# Designing a minibinder for the aspartate carbamoyltransferase regulatory chain

The target is a bacterial aspartate carbamoyltransferase regulatory chain, an allosteric domain protein. Its site comprises an exposed β-strand, the acidic loop leading into it, and the nearby N-terminal segment.

Target sequence: MIEITSLKNGIVIDHIKPGLGIKIFNLLNLDQLDDEVALILNANSSSQGKKDIVKIANNLDINLDAVSIIDPSATVNFIEEEKVVEKKQLELPEVSKGILKCQNPTCVSTTERNIESKFILIDKKEKMYKCAYCDHIYDVEE

Starting binder, 74 residues: QPPADFYNADGKLRIRAQRLPERNLYIAHAFDADTGEYTDTIILKPKGSVFVDSDDDEDLRRLLAEAVEFYENQ

The predicted pose of the binder on its target:
């Protein structure tokens, strides 16, 4: 019998822009976790009309920089004993490693298997990054 | 496994659920049963339970738990 329970310990990523929840789910490989995960798409939101929501049991080592790059407007809530014990407002990281992929096909980070991507934030408002290896501009929104 | 429909007690909420056994995922699309209007989609990776909190639609969560139990008993 499947129980209906509350989230006792874990993470709720809330106020995700509609359409971005599935990107977060896939980027974090949430289908490979051992614990319960729920992804709610197109939920009602009093503050933004519609939203996506991700709920993850346990797993406190989630890569929040990856979430921030996909949707810096989202809120991360940490849950202990069914209570929010911390809220974290996301923001774009100044440096991104291993998350973005350089679109320049001749970049050393594209052509070499063992080189971790590295991007530097150059415009927070436009969500623009620059590849640290070849200076190729990356627009996160595209 | 083929998708299946589930209705709440008053018949006004319909979900169409499907199990993806290779990923241990369930996908459920929610509809107003009278108008056919799509409302939201829930993707679940359950582990003996389905999440509920004070802000969630109780009828929807009961249907999700029913759908999971249905496929797990196949």
């Amino acid at each position: 019998m499947i129980e209906i329970t509350s989230l006792k310990n874990g993470i709720v990523i809330d106020h995700i822009k509609p359409g971005l929840g599935i990107k977060i789910f896939n980027l974090l490989n949430l289908d490979q976790l051992d614990d319960e995960v729920a992804l709610i798409l197109n939920a009602n939101s009093s503050s933004q009309g519609k939203k996506d929501i991700v709920k993850i049991a346990n797993n406190l080592d989630i890569n929040l920089d990856a979430v921030s790059i996909i949707d810096p407007s989202a809120t991360v809530n940490f849950i202990e004993e069914e209570k929010v014990v911390e809220k974290k407002q996301l923001e774009l990281p100044e440096v991104s490693k291993g998350i973005l992929k350089c679109q320049n096909p001749t970049c050393v980070s594209t052509t070499e298997r063992n080189i971790e991507s590295k991007f530097i934030l150059i415009d927070k408002k436009e969500k623009m990054y620059k590849c640290a290896y070849c200076d190729h501009i990356y627009d996160v929104e595209e | 496994q083929p998708p299946a429909d589930f209705y709440n007690a008053d018949g006004k909420l319909r979900i169409r659920a499907q199990r993806l056994p290779e990923r241990n995922l369930y996908i459920a699309h929610a509809f107003d049963a009278d108008t056919g209007e799509y409302t939201d989609t829930i993707i679940l990776k359950p582990k003996g339970s389905v999440f509920v909190d004070s802000d969630d639609d109780e009828d929807l969560r009961r249907l999700l738990a029913e759908a999971v139990e249905f496929y797990e008993n196949q």

All structures and binding outcomes here are computed, not measured. Each candidate makes two swaps in the template, meaning the best binder so far. Swaps always name binder residues.

## The paired strands and flanking loops

Would I regret ordering Y38->F with V50->D, going by predicted binding?

Result: Probably; predicted binding gets far worse. In the template, Y38 rests against target N42, and the V50 backbone hydrogen-bonds to target E3 and T5. The candidate cannot be placed reliably on the target. A new negative charge near acidic target E3 and E36 may be responsible, though the lost tyrosine hydroxyl could also matter.

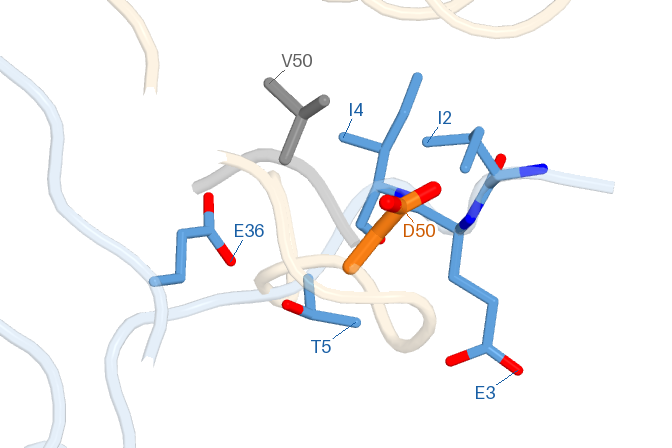
V50->D overlaid on the template's pose, with the old side chain gray, the new one orange, and target residues including E3, T5 and E36 blue. Here and below, any dashes link polar atoms that lie close in one sampled model; the discussion ignores those that don't recur across predictions.

Is the candidate with R23->F and G48->E expected to bind less well than the template?

Result: Yes, far less well, and no dependable complex emerges. Phenylalanine cannot keep binder R23's salt bridge to target D31. Binder G48 pairs with the backbone of target E3, and glutamate may restrict a turn that glycine allows. Either change could be costly.

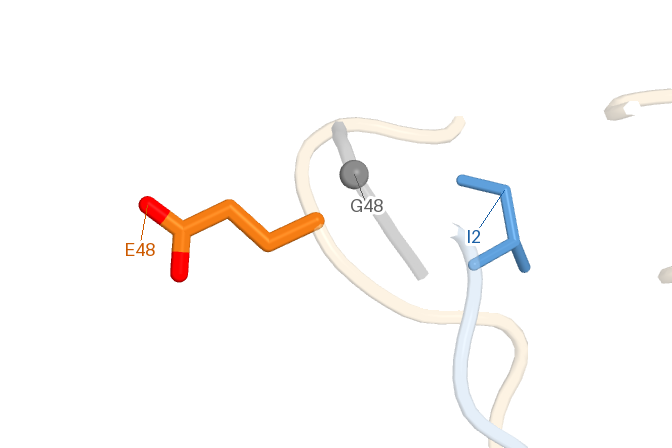
G48->E beside target I2.

With T41->N and E69->L, would the modelled complex be more or less stable?

Result: Much less stable. Binder position 41 keeps its backbone bond and packing with target L41, while position 69 still only grazes the target's N-terminus. However, binder Y38 and T39 both lose hold of target N42. Asparagine favors strands less than threonine does, so this end of the pairing may fray.

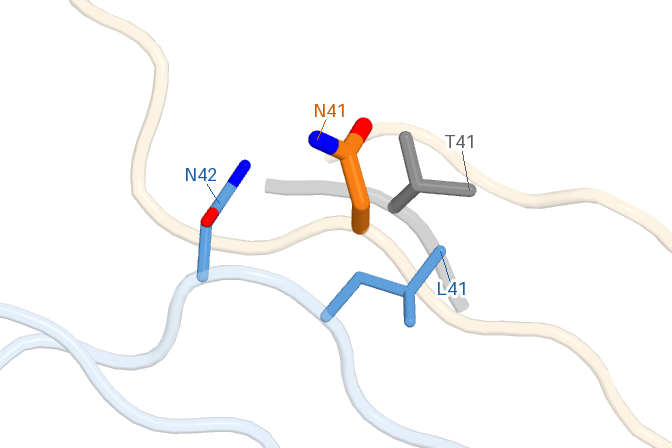
T41->N with target L41 and N42.

True or false: R61->E with E72->A weakens predicted binding.

Result: False; it barely shifts, and the template stays. These binder helix residues only brush target I4 and I2, respectively, and neither replacement makes a lasting contact. Such marginal contacts seem to contribute little.

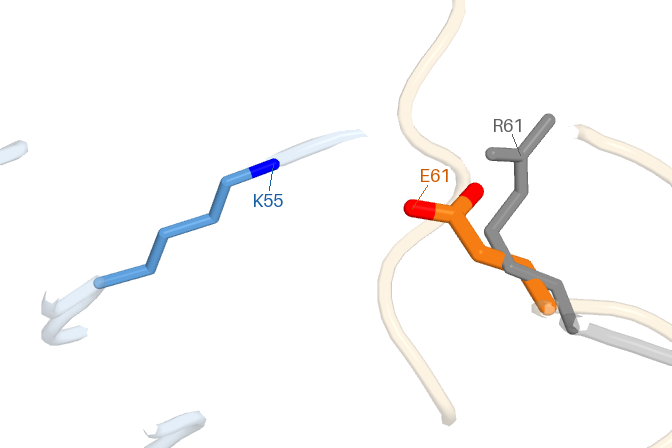
R61->E with target K55.

Up, down, or flat: where do L44->S and K47->A send predicted binding?

Result: Down. Binder L44 lies against target A38, whereas serine merely skims target V37. Alanine at binder 47 still touches target D35 and E36 but gives up the hydrogen bond to the target's D34 backbone. Both shorter side chains plausibly cost some grip, despite a new contact between binder D53 and target S6.

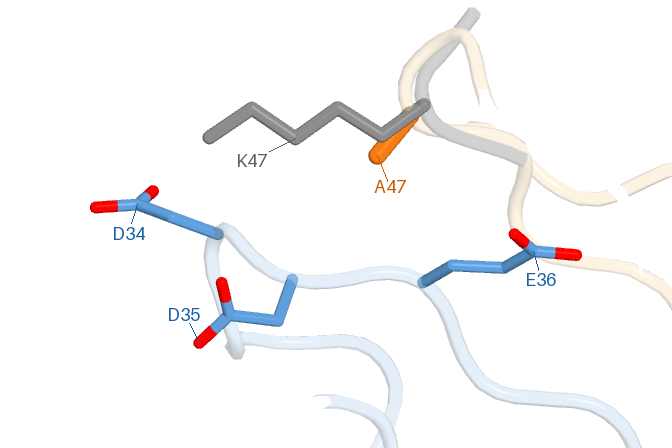
K47->A with target D34, D35 and E36.

Is predicted binding enhanced by L44->A with F51->Y?

Result: No, it is greatly diminished, leaving the binder's placement uncertain. Binder F51 reaches from a loop into a pocket lined by target L7, E36, V37, A38, K55 and A57. An added hydroxyl may fit poorly there, while alanine at binder 44 offers less cover for target A38.

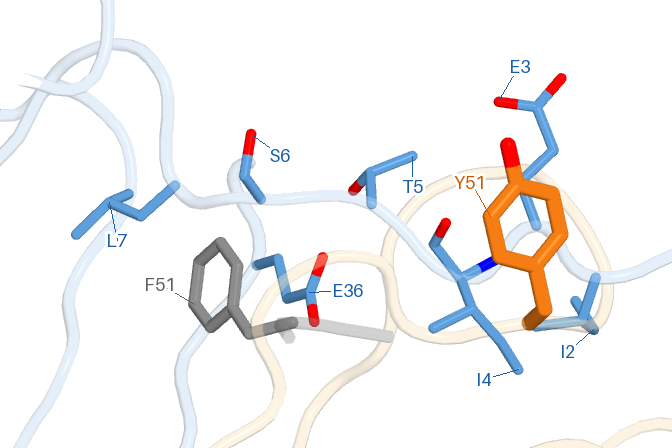
F51->Y overlaid on the template's pose, with target I2 through L7 and E36.

Would the binding prediction make me regret ordering R23->E with V50->T?

Result: Probably; computed binding falls sharply, with no trustworthy pose. Glutamate replaces the binder's salt-bridge partner for target D31 with a like charge, making repulsion a likely cause. Threonine preserves the branched shape of binder V50 but adds polarity beside the target's N-terminal segment, which may also hurt.

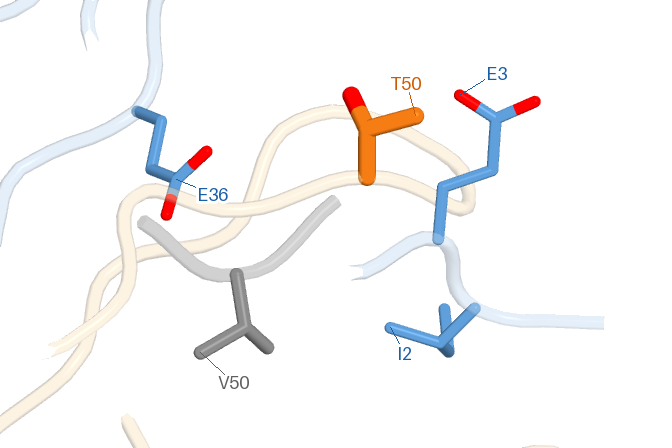
V50->T overlaid on the template's pose, with target I2, E3 and E36.

## The pocket and the middle of the strand

Is the candidate with D40->S and F51->M predicted to bind less well than the template?

Result: No, it is predicted to bind better, and it becomes the template. Methionine retains contact with target L7, E36, V37 and K55 but not A38 or A57. Binder strand position 40 stays at the margin of target L41 and N42, and binder G48 loses its backbone bond to target E3. These contacts do not explain the gain. A more flexible pocket residue or less negative charge might help, but the swaps cannot be separated.

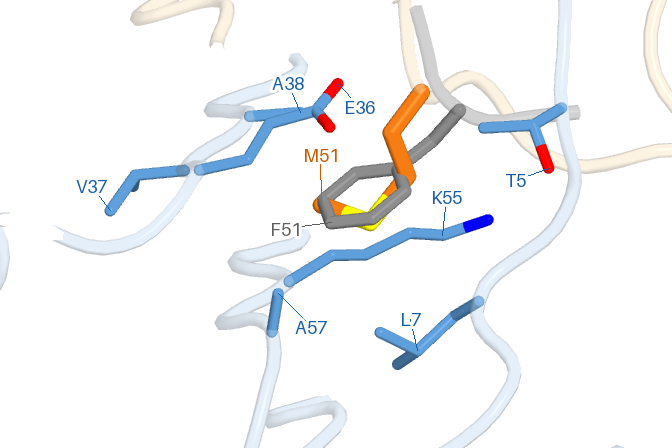
F51->M among target L7, E36, V37, A38, K55 and A57.

If I43->D and R61->V go into this template, is the computed complex more or less stable?

Result: Far less stable, with no reliable arrangement. Binder I43 pairs with the backbone of target L39 and packs against that leucine, a nonpolar setting ill suited to aspartate. Binder R61 now leans on target I4, but its earlier tolerance of glutamate makes I43->D the likelier cause.

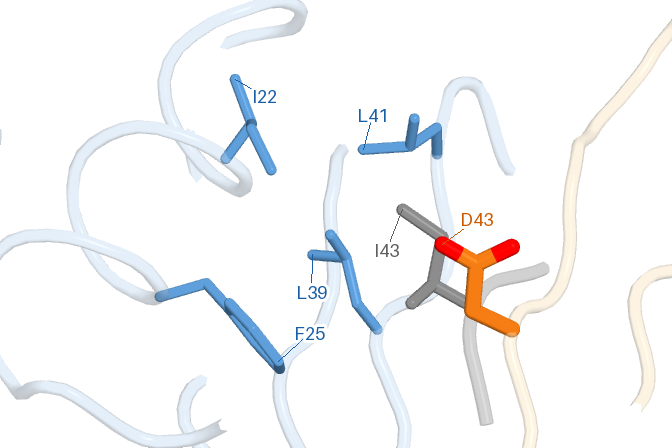
I43->D with target I22, F25, L39 and L41.

## The acidic loop and the pocket rim

True or false: K47->S with D53->N makes a weaker binder in the prediction.

Result: True; predicted binding weakens. Serine keeps the hydrogen bond to the backbone of target D34 but brings no positive charge to that acidic loop. Asparagine loses binder D53's salt bridge to target K55. Both swaps remove a complementary charge, which may explain the decline.

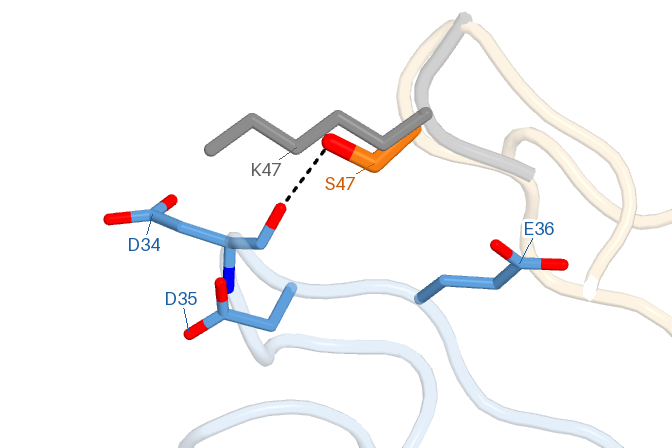
K47->S with target D34, D35 and E36.

Up, down, or flat: how do K45->E and V52->L affect expected binding?

Result: Down, by a lot. Binder position 45 still pairs with the backbone of target V37, but it loses its hydrogen bond to target L33 and now sets an acid against target D31. Binder K47 also loses its bond to the target's D34 backbone. Leucine at binder 52 gains a backbone bond to target T5, so the charge reversal looks the more harmful swap.

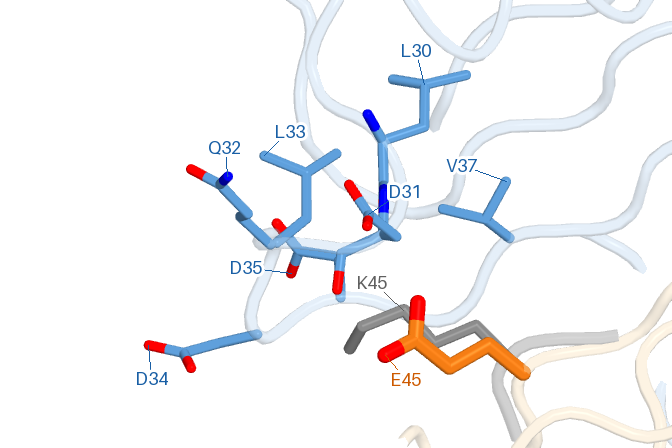
K45->E with target L30 through D35 and V37.

Do V52->A and S54->P enhance modelled binding?

Result: Yes, modelled binding is enhanced, and both swaps join the template. Binder position 52 meets the target only lightly before and after, and position 54 makes no persistent contact. Elsewhere, binder K45 gains packing with target L33, binder K47 with target D35, and the binder's D53 backbone bonds to target K55. Binder L25 loses contact with target F25 and D31. The benefit seems indirect: a smaller side chain and a rigid proline may settle the loop into a more suitable shape.

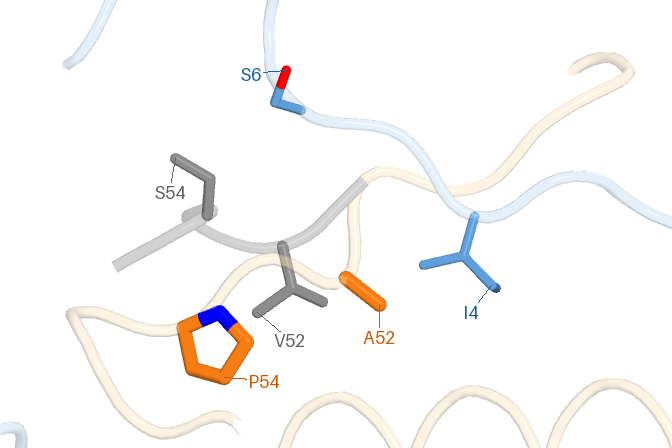
V52->A and S54->P with target I4 and S6.

Is K47->M with M51->Q an order I would regret, judging by computed binding?

Result: Probably; computed binding gets worse. Methionine at binder 47 lies along the acidic loop but forfeits lysine's salt bridge and hydrogen bond to target D34. Glutamine at binder 51 hydrogen-bonds to target E36 yet loses target V37 and K55. The pattern suggests that the acidic loop prefers a positive charge and the pocket a nonpolar group.

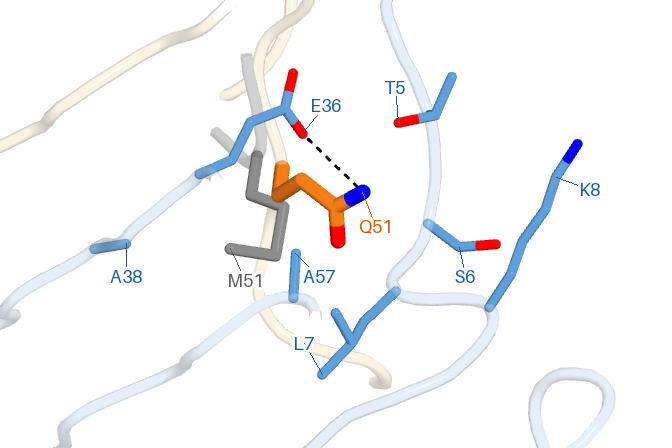
M51->Q with target L7, E36, A38 and A57.

Should the candidate with K45->I and G48->Y be expected to bind less well than the template?

Result: Yes, less well. Isoleucine keeps the pairing with target V37 and reaches target F25, but it cannot supply lysine's hydrogen bonds to the backbones of target L33 and D35. Tyrosine finds no steady partner where glycine brushed target I2 and E3. The binder shifts, gaining a salt bridge from its R62 to target E36 but losing the one from its R23 to target D31.

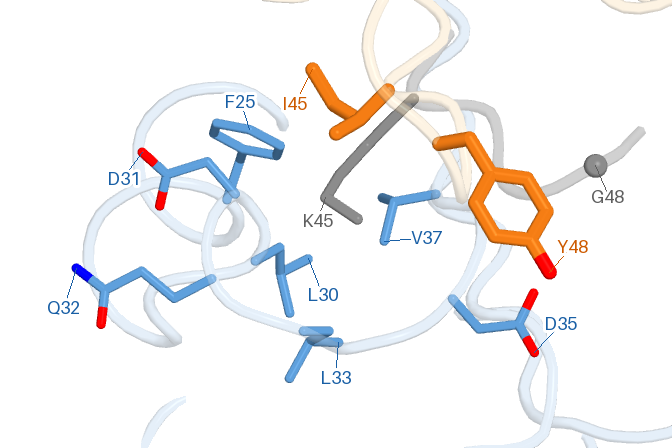
K45->I and G48->Y with target F25, D31, L33, D35 and V37.

## Both ends of the binder's pairing strand

Would T41->K with A52->P make the predicted complex more or less stable?

Result: Much less stable, and no convincing pose is found. Lysine replaces a compact, strand-favoring threonine that packs against target L41. Binder A52 only brushes target I4 and T5, but proline there removes a backbone NH and could distort the loop beside binder M51. Either explanation is possible.

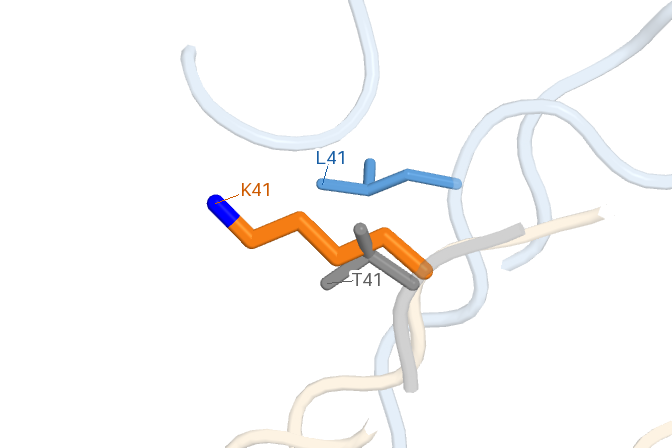
T41->K beside target L41.

True or false: K45->L with M51->V lowers predicted affinity.

Result: True, and the predicted drop is large. Leucine touches target F25, D31 and V37 but, like isoleucine, loses the hydrogen bonds to the acidic loop. Valine keeps target L7 and E36 while losing V37 and K55, perhaps because it is too short. Binder K47 also loses its salt bridge to target D34.

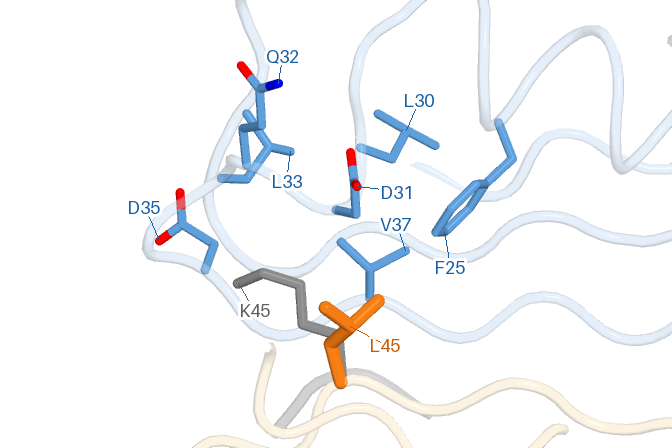
K45->L with target F25, D31, L33, D35 and V37.

Up, down, or flat: what do T41->V and S49->R do to computed binding?

Result: Down, steeply. The binder moves, and its residue 41 trades the backbone pairing with target L41 for contact with target I40. Arginine exchanges serine's hydrogen bond to target E36 for one to target T5 and lands near the like charge of target K8. Since valine normally suits strands, the bulky arginine may drive the shift, though threonine's hydroxyl could matter too.

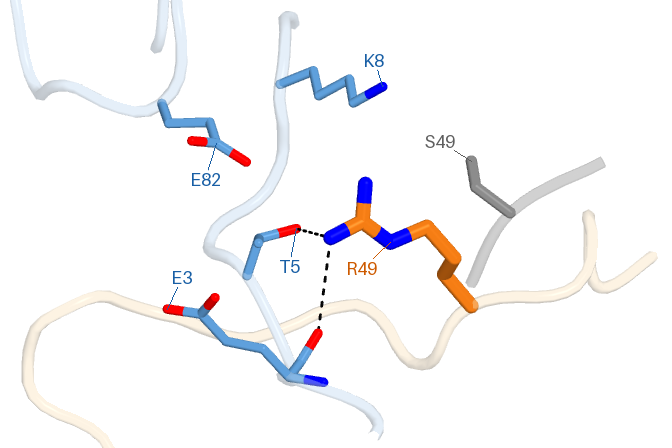
S49->R with the old binder overlaid on the new pose, showing target E3, T5, K8 and E82.

## The whole interface

The best design carries D40->S, F51->M, V52->A and S54->P. It is predicted to bind better than the starting binder, and its interface is modelled with confidence.

Final sequence: QPPADFYNADGKLRIRAQRLPERNLYIAHAFDADTGEYTSTIILKPKGSVMADPDDDEDLRRLLAEAVEFYENQ

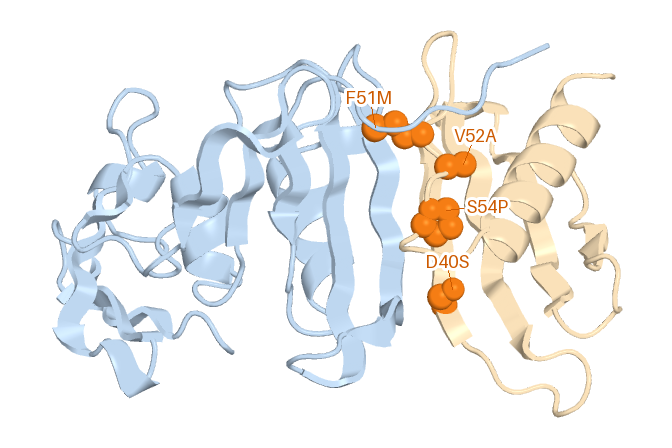
The final complex, with the target pale blue, the binder pale orange, and side chains that differ from the start as orange spheres.

Because the swaps come in pairs, preferences at single positions are inferences. The predictions favor a binder strand whose T41, I43 and K45 pair with the backbones of target L41, L39 and V37. Threonine is preferred at binder 41, with sizeable nonpolar side chains at 43 and 44.

Facing target D31 through D35, they favor positive side chains that donate hydrogen bonds: binder R23, K45 and K47. The pocket by target L7 appears to suit a long, flexible nonpolar residue such as binder M51. The favored loop around that methionine has small residues at 48, 49 and 52, valine at 50, aspartate at 53 and proline at 54.

The predictions argue against acids at binder 23, 43, 45 or 50, neutral replacements for lysines 45 and 47, bulk at 48 or 49, proline at 52, and polar or short side chains at 51.